Side-chain edits in a nanobody against a DUF3211 protein

The target is a DUF3211 domain-containing protein from Sulfolobaceae.

Target sequence: MSQIPRVSYIIEKIEPMVINFRIEDENITVRIFLIPIAVYSQDINNITPIVRVVMAVDTDKPRLGELCNPAKMVSHRAFIPSINEVNEGGTVIKVNEKKFLLKLKITNINVYTDLRDELGNPCVNISWILLTTAE

Starting nanobody, numbered sequentially along the chain: QVQLVESGGGLVQAGGSLRLSCAASGFTNDNLWIHWYRQAPGKEREWVAAIDWRTGGTHYADSVKGRFTISRDNAKNTVYLQMNSLKPEDTAVYYCNVNEMVTPNAWQEYWGQGTQVTVSS

Predicted structure:
Amino acid sequence: MSQIPRVSYIIEKIEPMVINFRIEDENITVRIFLIPIAVYSQDINNITPIVRVVMAVDTDKPRLGELCNPAKMVSHRAFIPSINEVNEGGTVIKVNEKKFLLKLKITNINVYTDLRDELGNPCVNISWILLTTAE
Amino acid sequence: QVQLVESGGGLVQAGGSLRLSCAASGFTNDNLWIHWYRQAPGKEREWVAAIDWRTGGTHYADSVKGRFTISRDNAKNTVYLQMNSLKPEDTAVYYCNVNEMVTPNAWQEYWGQGTQVTVSS
């Protein structure tokens, strides 16, 4: 990082990854946005993006529950959803004349339907890999 | 990118002690929970202990209370698991796991590669 120069970039598109699934009678949507905050590059074919992630978890059946906390996750049932519908989304940036696609590959999702935020949305714990490809 | 590196595993006699380390880097904030999990052959992965990085609060599974201690060293970005009075049933691969808060109800999870602990009788 410190040896590679920081470069200017243009954000051309931010499209969230959208994951829909059902647990019991509840339909849950997870939206994940990849927001570039800096880009480093030593050559035009390879970039190192620095990305902030924003997630939103939504439900069609908001309800009160115990407040979400990783210590509580270990003592509450975790559901691993069957992910049948995914809009992969992605963020497109341009460095000079070259475009790059930033996207996620999800490796695990645990959902804790007995843990809720103050708006009644369920608690989630997600693992992913960030992929950067030239277009 | 987040990196988790475990170390300190090995072979030890029953009644002995080991200290595991998890060096953590690349996080974007300090709203982190660091866990140790373990998995014995043929068994499901089992939670062992957790520490809230921000506050230092600790939590333990009943099976290890009084024998294991989780702690942190902020200067080294490292979490430790001190395992005392080890038993053969503590034999497992021990994994460092981190939950990084994205929002209060959405956490990003990271796993280390694991370190083997073998307790001989």

Nothing here is measured: every structure and every effect on binding is a computed prediction.

1. The first candidate changes the binder's CDR3 valine 102 to isoleucine and shows improved predicted binding. Valine packs against target Val54 and Met55, whereas isoleucine keeps Met55 and trades Val54 for Val53 and Trp128. The extra carbon probably lets it span more of this hydrophobic patch. The candidate becomes the parent, the design on which further edits are made.

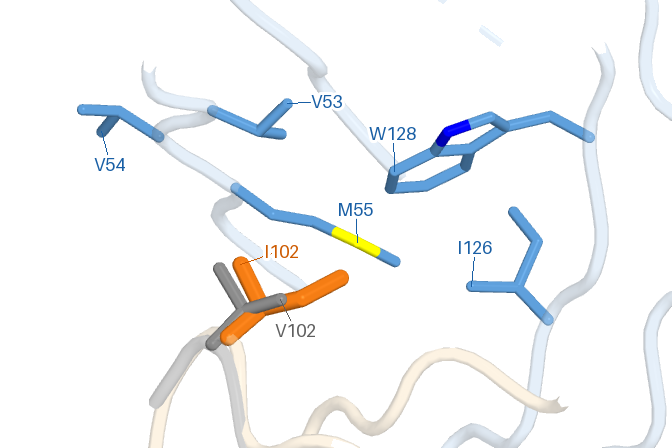
Valine 102 to isoleucine near target Val53, Met55 and Trp128, with the old side chain gray, the new one orange and target residues blue. In every panel, a dashed line is a polar contact in that particular model; the discussion ignores those that don't recur across predictions.

2. Changing alanine 106 to valine, tryptophan 107 to phenylalanine and glutamate 109 to aspartate, all in CDR3, is predicted to hurt binding. Binder Val106 adds target Val57 to its Met55 contact, and Phe107 adds Cys68 to Pro70 and Met73. However, hydrogen bonds are lost from position 109 to target Asn125 and Ser127, and from binder Asn99 to Asn125. These losses may outweigh the added packing, and the parent stays.

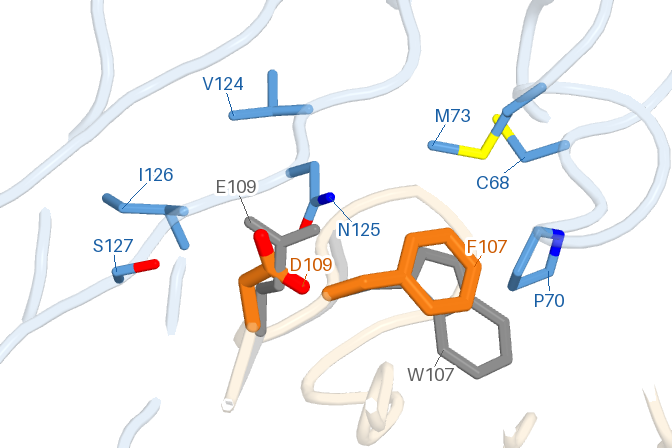
Tryptophan 107 to phenylalanine and glutamate 109 to aspartate, with target Pro70, Met73 and Asn125.

3. For methionine 101 to arginine in CDR3, together with tryptophan 107 to phenylalanine, the computed outcome is a loss. Methionine has no stable contact, and arginine only grazes target Cys68, Asn69 and Pro70. Phe107 gains target Cys68 and Cys123, but binder Ile102 leaves Val53 and Trp128, a possible cost that cannot be assigned to either edit.

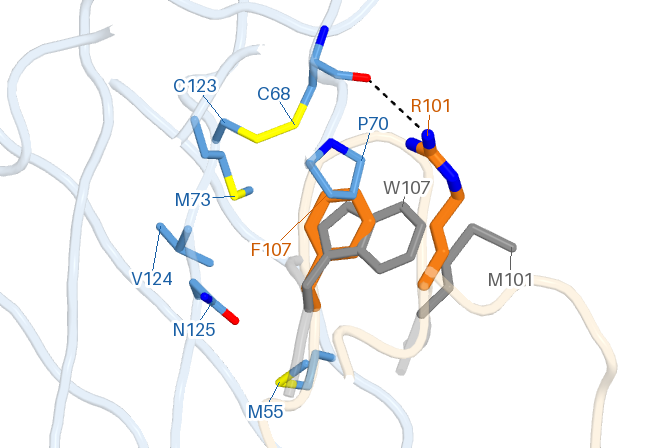
Tryptophan 107 to phenylalanine and methionine 101 to arginine, with target Cys68, Pro70 and Cys123.

4. With threonine 28 to phenylalanine in CDR1, and isoleucine 102 to leucine and asparagine 105 to aspartate in CDR3, the candidate is expected to bind far less strongly than the parent. No reliable binding position emerges. In the parent, Thr28 touches target Arg52, while Asn105 hydrogen-bonds to Asp117 and the Pro122 backbone. Aspartate cannot donate those bonds and could repel Asp117, although the other edits may contribute.

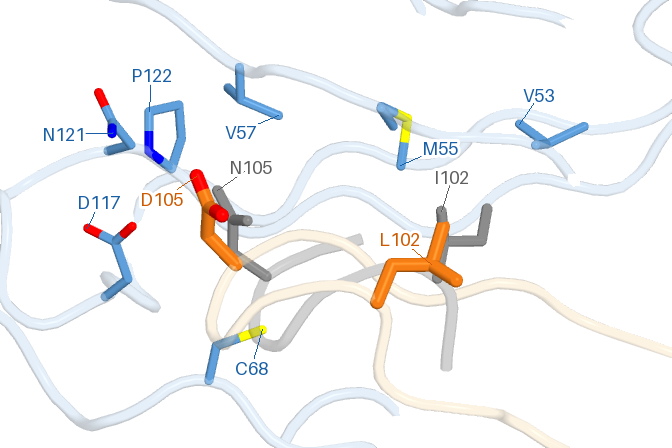
Asparagine 105 to aspartate and isoleucine 102 to leucine, with target Met55, Asp117 and Pro122.

5. Glutamate 109 to aspartate alone shows reduced predicted binding. The backbone bonds to target Ile126 and Ser127 persist, as does packing against Asn125, but the side-chain hydrogen bond to Asn125 disappears. Aspartate keeps the charge with one carbon less, and apparently falls short of that partner.

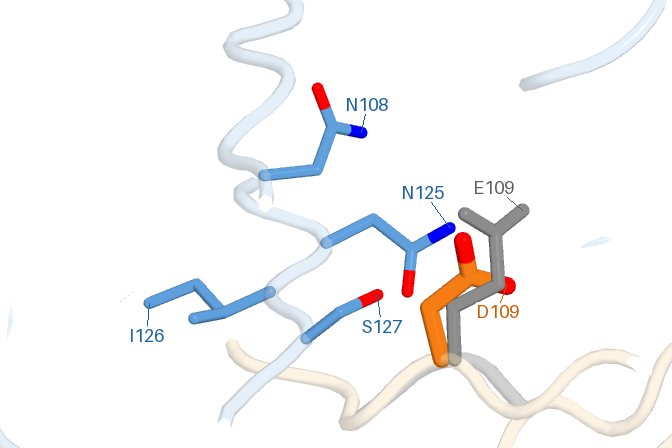
Glutamate 109 to aspartate beside target Asn125, Ile126 and Ser127.

6. Tryptophan 107 to phenylalanine alone is modelled to hurt binding. The smaller ring keeps target Pro70 and Met73 and adds Cys68, with the backbone still bonded to Val124 and Ile126. Binder Asn105 loses target Cys68, however, and Ile102 exchanges Trp128 for Val54. In this parent, the cost may lie in how the rest of the loop settles.

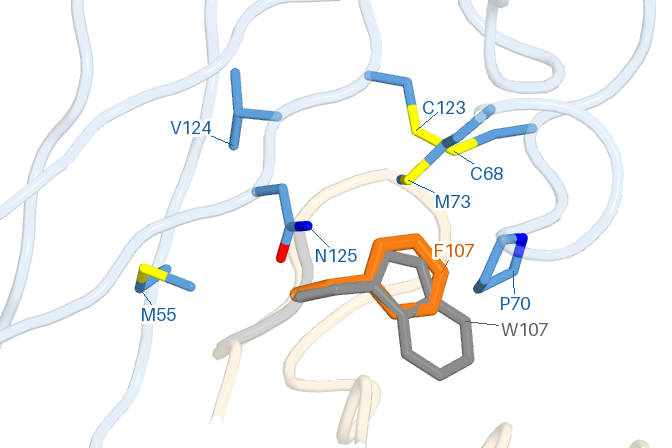
Tryptophan 107 to phenylalanine among target Cys68, Pro70 and Met73.

7. For tryptophan 33 to phenylalanine in CDR1, with asparagine 99 to glutamate and isoleucine 102 to valine in CDR3, the predicted outcome is a large loss. The nanobody cannot be placed with confidence. In the parent, Trp33 covers target Asn69, Pro70 and Ala71, and Asn99 touches Pro70 and hydrogen-bonds to Asn125. Shrinking two hydrophobic side chains while placing a charge beside Pro70 may be too much at once.

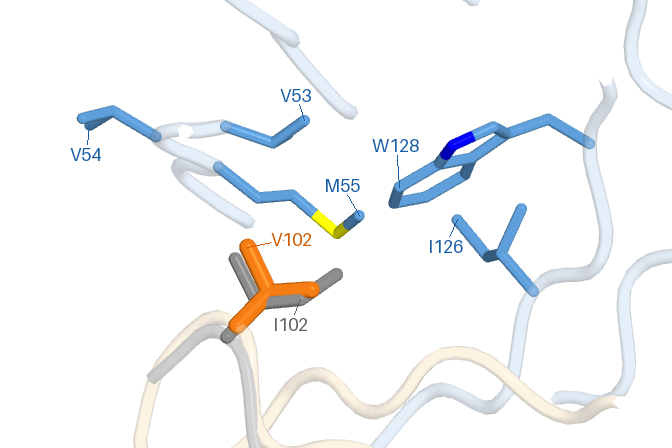
Isoleucine 102 to valine beside target Val53, Met55 and Trp128.

8. With threonine 103 to serine, alanine 106 to valine and glutamine 108 to glycine, all in CDR3, the candidate seems in the prediction to bind more strongly than the parent. Position 103 only brushes target Met55 before and after, while Val106 packs against both Met55 and Val57. Glycine gives up most of the glutamine's contact with target Trp128, and binder Tyr110 now packs there, perhaps using the vacated room. Some contacts are lost, including the Asn105 bond to target Asp117. No single edit can be credited, and all three pass into the new parent.

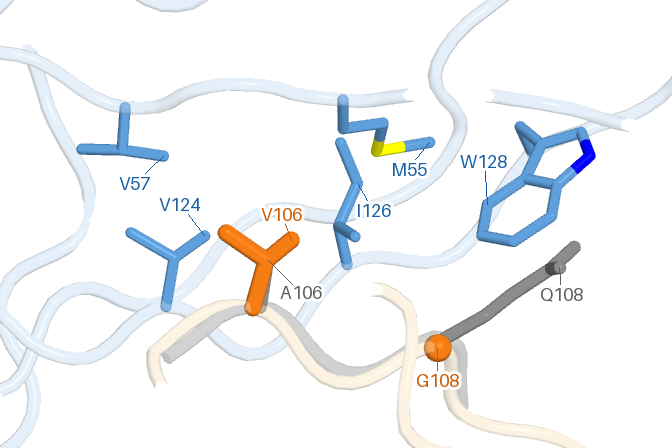
Alanine 106 to valine and glutamine 108 to glycine, with target Met55, Val57 and Trp128.

9. The candidate combining tryptophan 33 to leucine, isoleucine 102 to valine and tryptophan 107 to leucine shows greatly reduced predicted binding. It docks differently: Leu33 lies against target Thr107, Asn108 and Ser127, Leu107 moves to Val53, Met55, Ile126 and Trp128, and Val102 has no stable partner. Both tryptophans lie against target Pro70 in the parent, so their rings plausibly help fix the orientation.

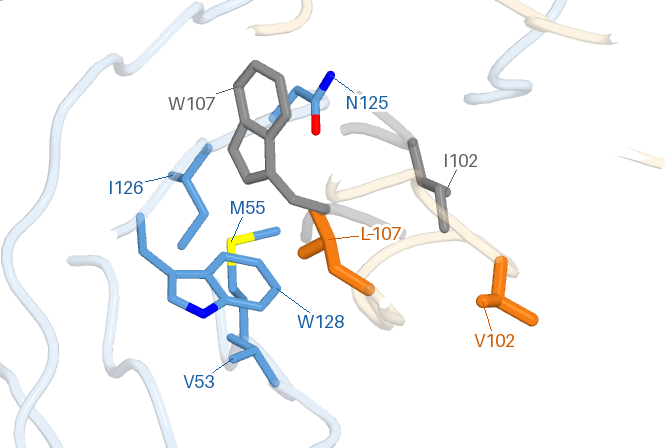
Tryptophan 107 to leucine and isoleucine 102 to valine, superposed near target Val53, Met55 and Trp128.

10. Asparagine 105 to isoleucine is predicted to hurt binding severely. Asparagine packs against target Asp117, hydrogen-bonds to the Pro122 backbone and pairs its own backbone with Val124. Isoleucine holds none of these contacts, and the binder shifts, parting Val106 from target Val57 and Tyr110 from Trp128. This isolated edit suggests that the small polar amide anchors the loop.

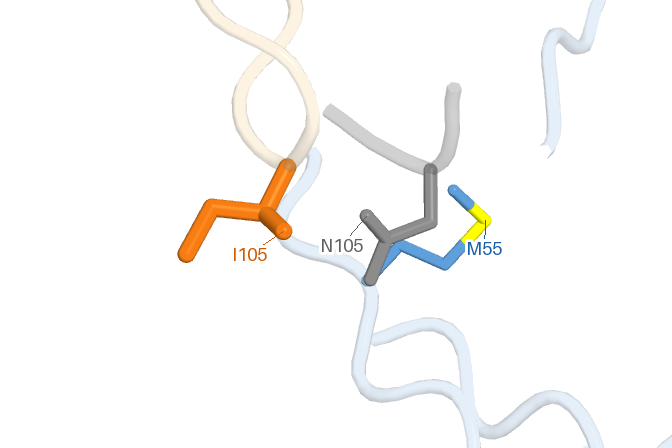
Asparagine 105 to isoleucine, with the two binders superposed and target Met55 drawn.

11. For asparagine 99 to leucine, methionine 101 to arginine and valine 106 to alanine, the modelled outcome is a loss. Leu99 still touches target Pro70 but cannot hydrogen-bond to Asn125, Ala106 no longer reaches Val57, and position 101 remains without a lasting partner. Binder His35 also leaves target Pro70 and Tyr110 leaves Trp128, so the cost may be spread over several sites.

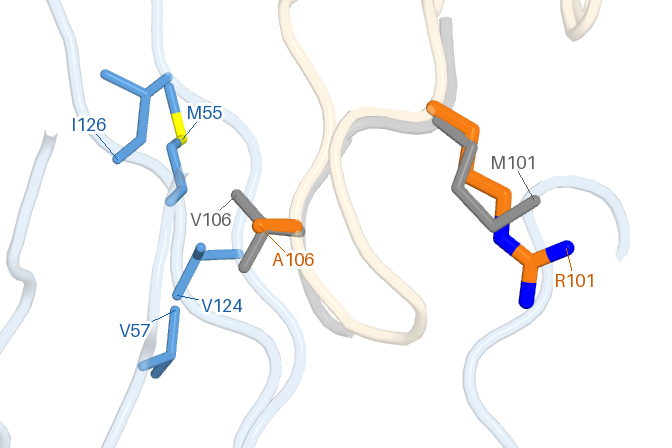
Valine 106 to alanine and methionine 101 to arginine, with target Met55 and Val57.

12. With proline 104 to valine and tryptophan 107 to methionine, both in CDR3, the candidate is expected to bind far less strongly than the parent. Either residue at 104 only skims target Cys68 and Asp117. Met107 keeps its backbone bonds and target Met73, but trades Pro70 for Asn125 as the binder shifts. A flexible chain may substitute poorly for a flat ring, and removing proline may also loosen the loop.

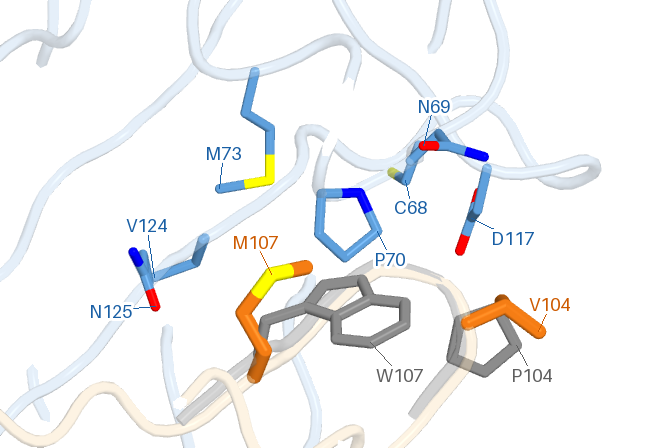
Tryptophan 107 to methionine and proline 104 to valine, with target Pro70, Met73 and Asp117.

13. The candidate pairing tryptophan 107 to phenylalanine with glutamate 109 to aspartate shows improved predicted binding and becomes the parent. Phe107 again adds target Cys68, and the Asn125 hydrogen bonds from binder positions 99 and 109 are again lost. This time, binder Trp33 gains a hydrogen bond to target Asn69, and Asn105 gains one to the Val57 backbone. Both edits are unfavorable singly in the earlier parent, and together in candidate 2, which differs from this one only in lacking Ser103 and Gly108. Those residues may let the loop settle differently.

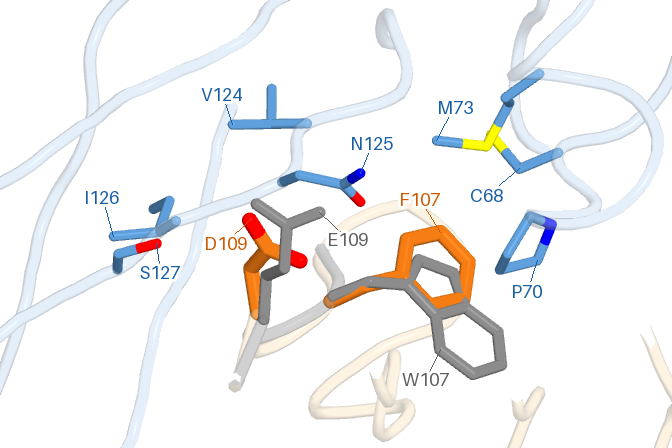
Tryptophan 107 to phenylalanine and glutamate 109 to aspartate, with target Cys68, Pro70 and Asn125.

14. Glycine 57 to serine, in the binder's CDR2, is about neutral for predicted binding. Neither residue makes steady contact with the target, so the added hydroxyl appears to have nothing to engage. The parent keeps glycine.

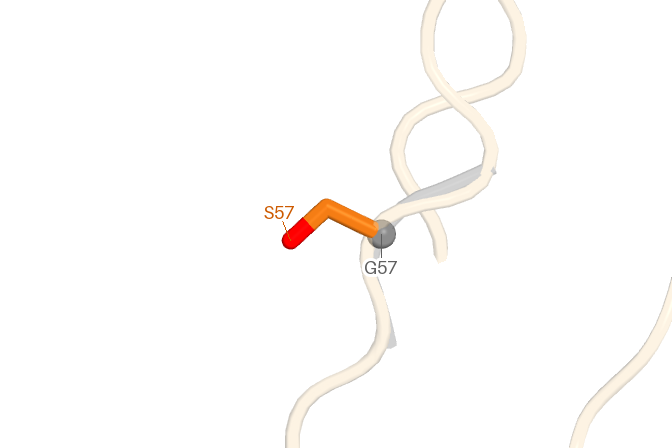
Glycine 57 to serine, with no target residue close enough to draw.

15. For phenylalanine 107 to leucine, the computed outcome is a large loss. Leucine keeps target Pro70, Met73 and the backbone bonds, but exchanges Cys68 for Asn125. Binder Asn99 regains its bond to target Asn125, while the Trp33 bond to Asn69 and the Asn105 bond to Val57 disappear. Hydrophobicity alone seems insufficient here, and the shape of an aromatic ring probably matters.

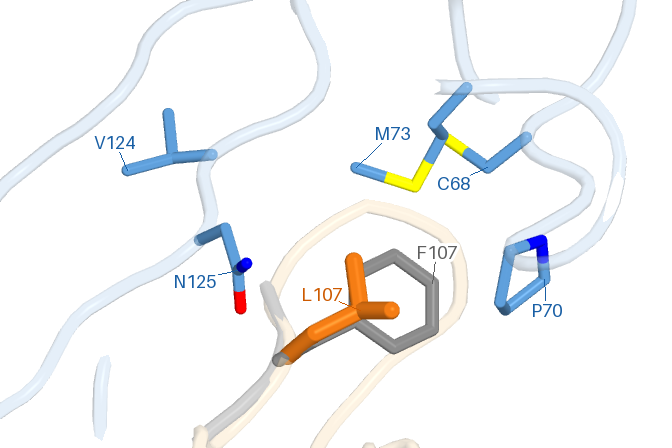
Phenylalanine 107 to leucine among target Cys68, Pro70 and Met73.

16. With phenylalanine 107 to arginine, the candidate is predicted to bind far less strongly than the parent. No dependable arrangement of the complex is found. Phenylalanine sits against the largely nonpolar target residues Cys68, Pro70 and Met73, which would offer little compensation for burying a positive charge.

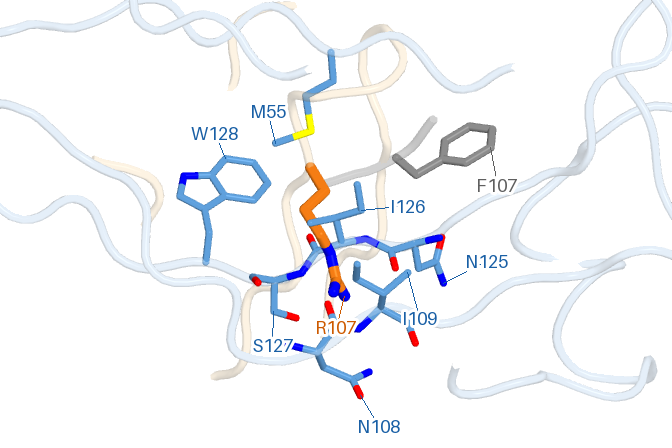
Phenylalanine 107 to arginine, superposed on the parent, with target Met55, Asn125 and Ile126.

17. The candidate carrying isoleucine 102 to leucine, asparagine 105 to proline and glycine 108 to leucine shows greatly reduced predicted binding. Its placement is uncertain, so explanations rest on the parent. Proline lacks both the side-chain amide and the backbone NH available to Asn105 for bonding with target Val57, Pro122 and Val124. The two leucines could also disturb packing around target Trp128.

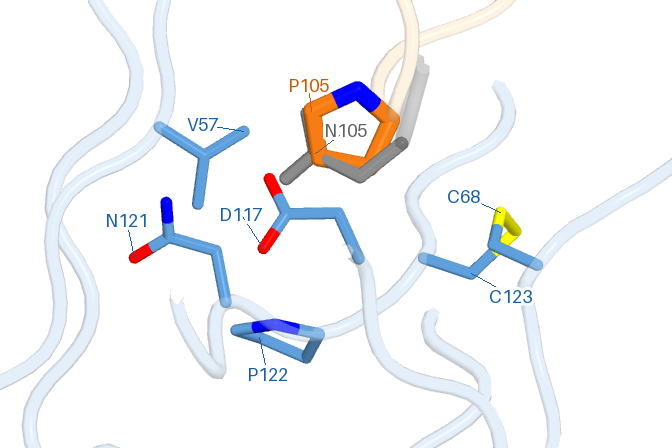
Asparagine 105 to proline near target Val57, Asp117 and Pro122.

18. Changing histidine 35 to tryptophan in CDR1, histidine 59 to valine in CDR2 and proline 104 to isoleucine in CDR3 is modelled to hurt binding severely. The complex has no trustworthy geometry. In the parent, His35 rests on target Pro70 and His59 on Ala71, so tryptophan might crowd this helix and valine might fall short of it. Losing the rigid proline could contribute too.

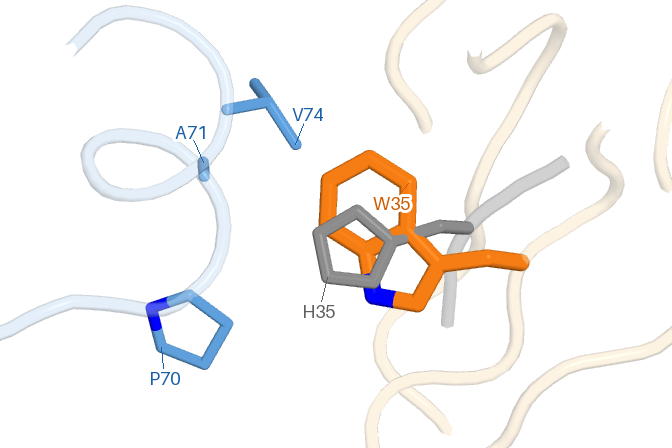
Histidine 35 to tryptophan beside target Pro70, Ala71 and Val74.

The best design is candidate 13, which has a confidently modelled interface and far better predicted binding than the starting nanobody. It carries Ile102, Ser103, Val106, Phe107, Gly108 and Asp109.

Final sequence: QVQLVESGGGLVQAGGSLRLSCAASGFTNDNLWIHWYRQAPGKEREWVAAIDWRTGGTHYADSVKGRFTISRDNAKNTVYLQMNSLKPEDTAVYYCNVNEMISPNVFGDYWGQGTQVTVSS

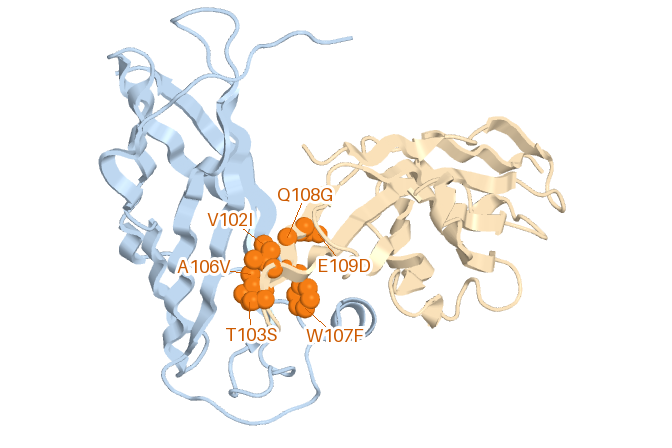
The final complex, with the target pale blue, the binder pale orange and side chains that differ from the start as orange spheres.

Against this target, the predictions favor a CDR3 whose backbone pairs with the target strand at Val124, Ile126 and Ser127, through binder positions 105, 107 and 109. Position 105 is best served by asparagine, which bonds to the target backbone at Val57 and Pro122. Position 107 calls for an aromatic ring against target Pro70 and Met73, with phenylalanine preferred only alongside Asp109 in the loop containing Ser103 and Gly108.

The favored design also covers target Met55, Val57 and Trp128 with hydrophobic residues: isoleucine at 102, valine at 106 and tyrosine at 110, with glycine at 108 perhaps making room. Binder Trp33, His35, Trp47, His59 and Asn99 hold the target helix at Pro70, Ala71 and Val74, though none is edited in isolation.

The predictions argue against aliphatic or positively charged residues at 107 and against replacing Asn105. Arginine at 101 and serine at 57 offer no evident benefit. Conservative edits within CDR3 are best judged in combination, since their predicted effect can depend on the rest of the loop.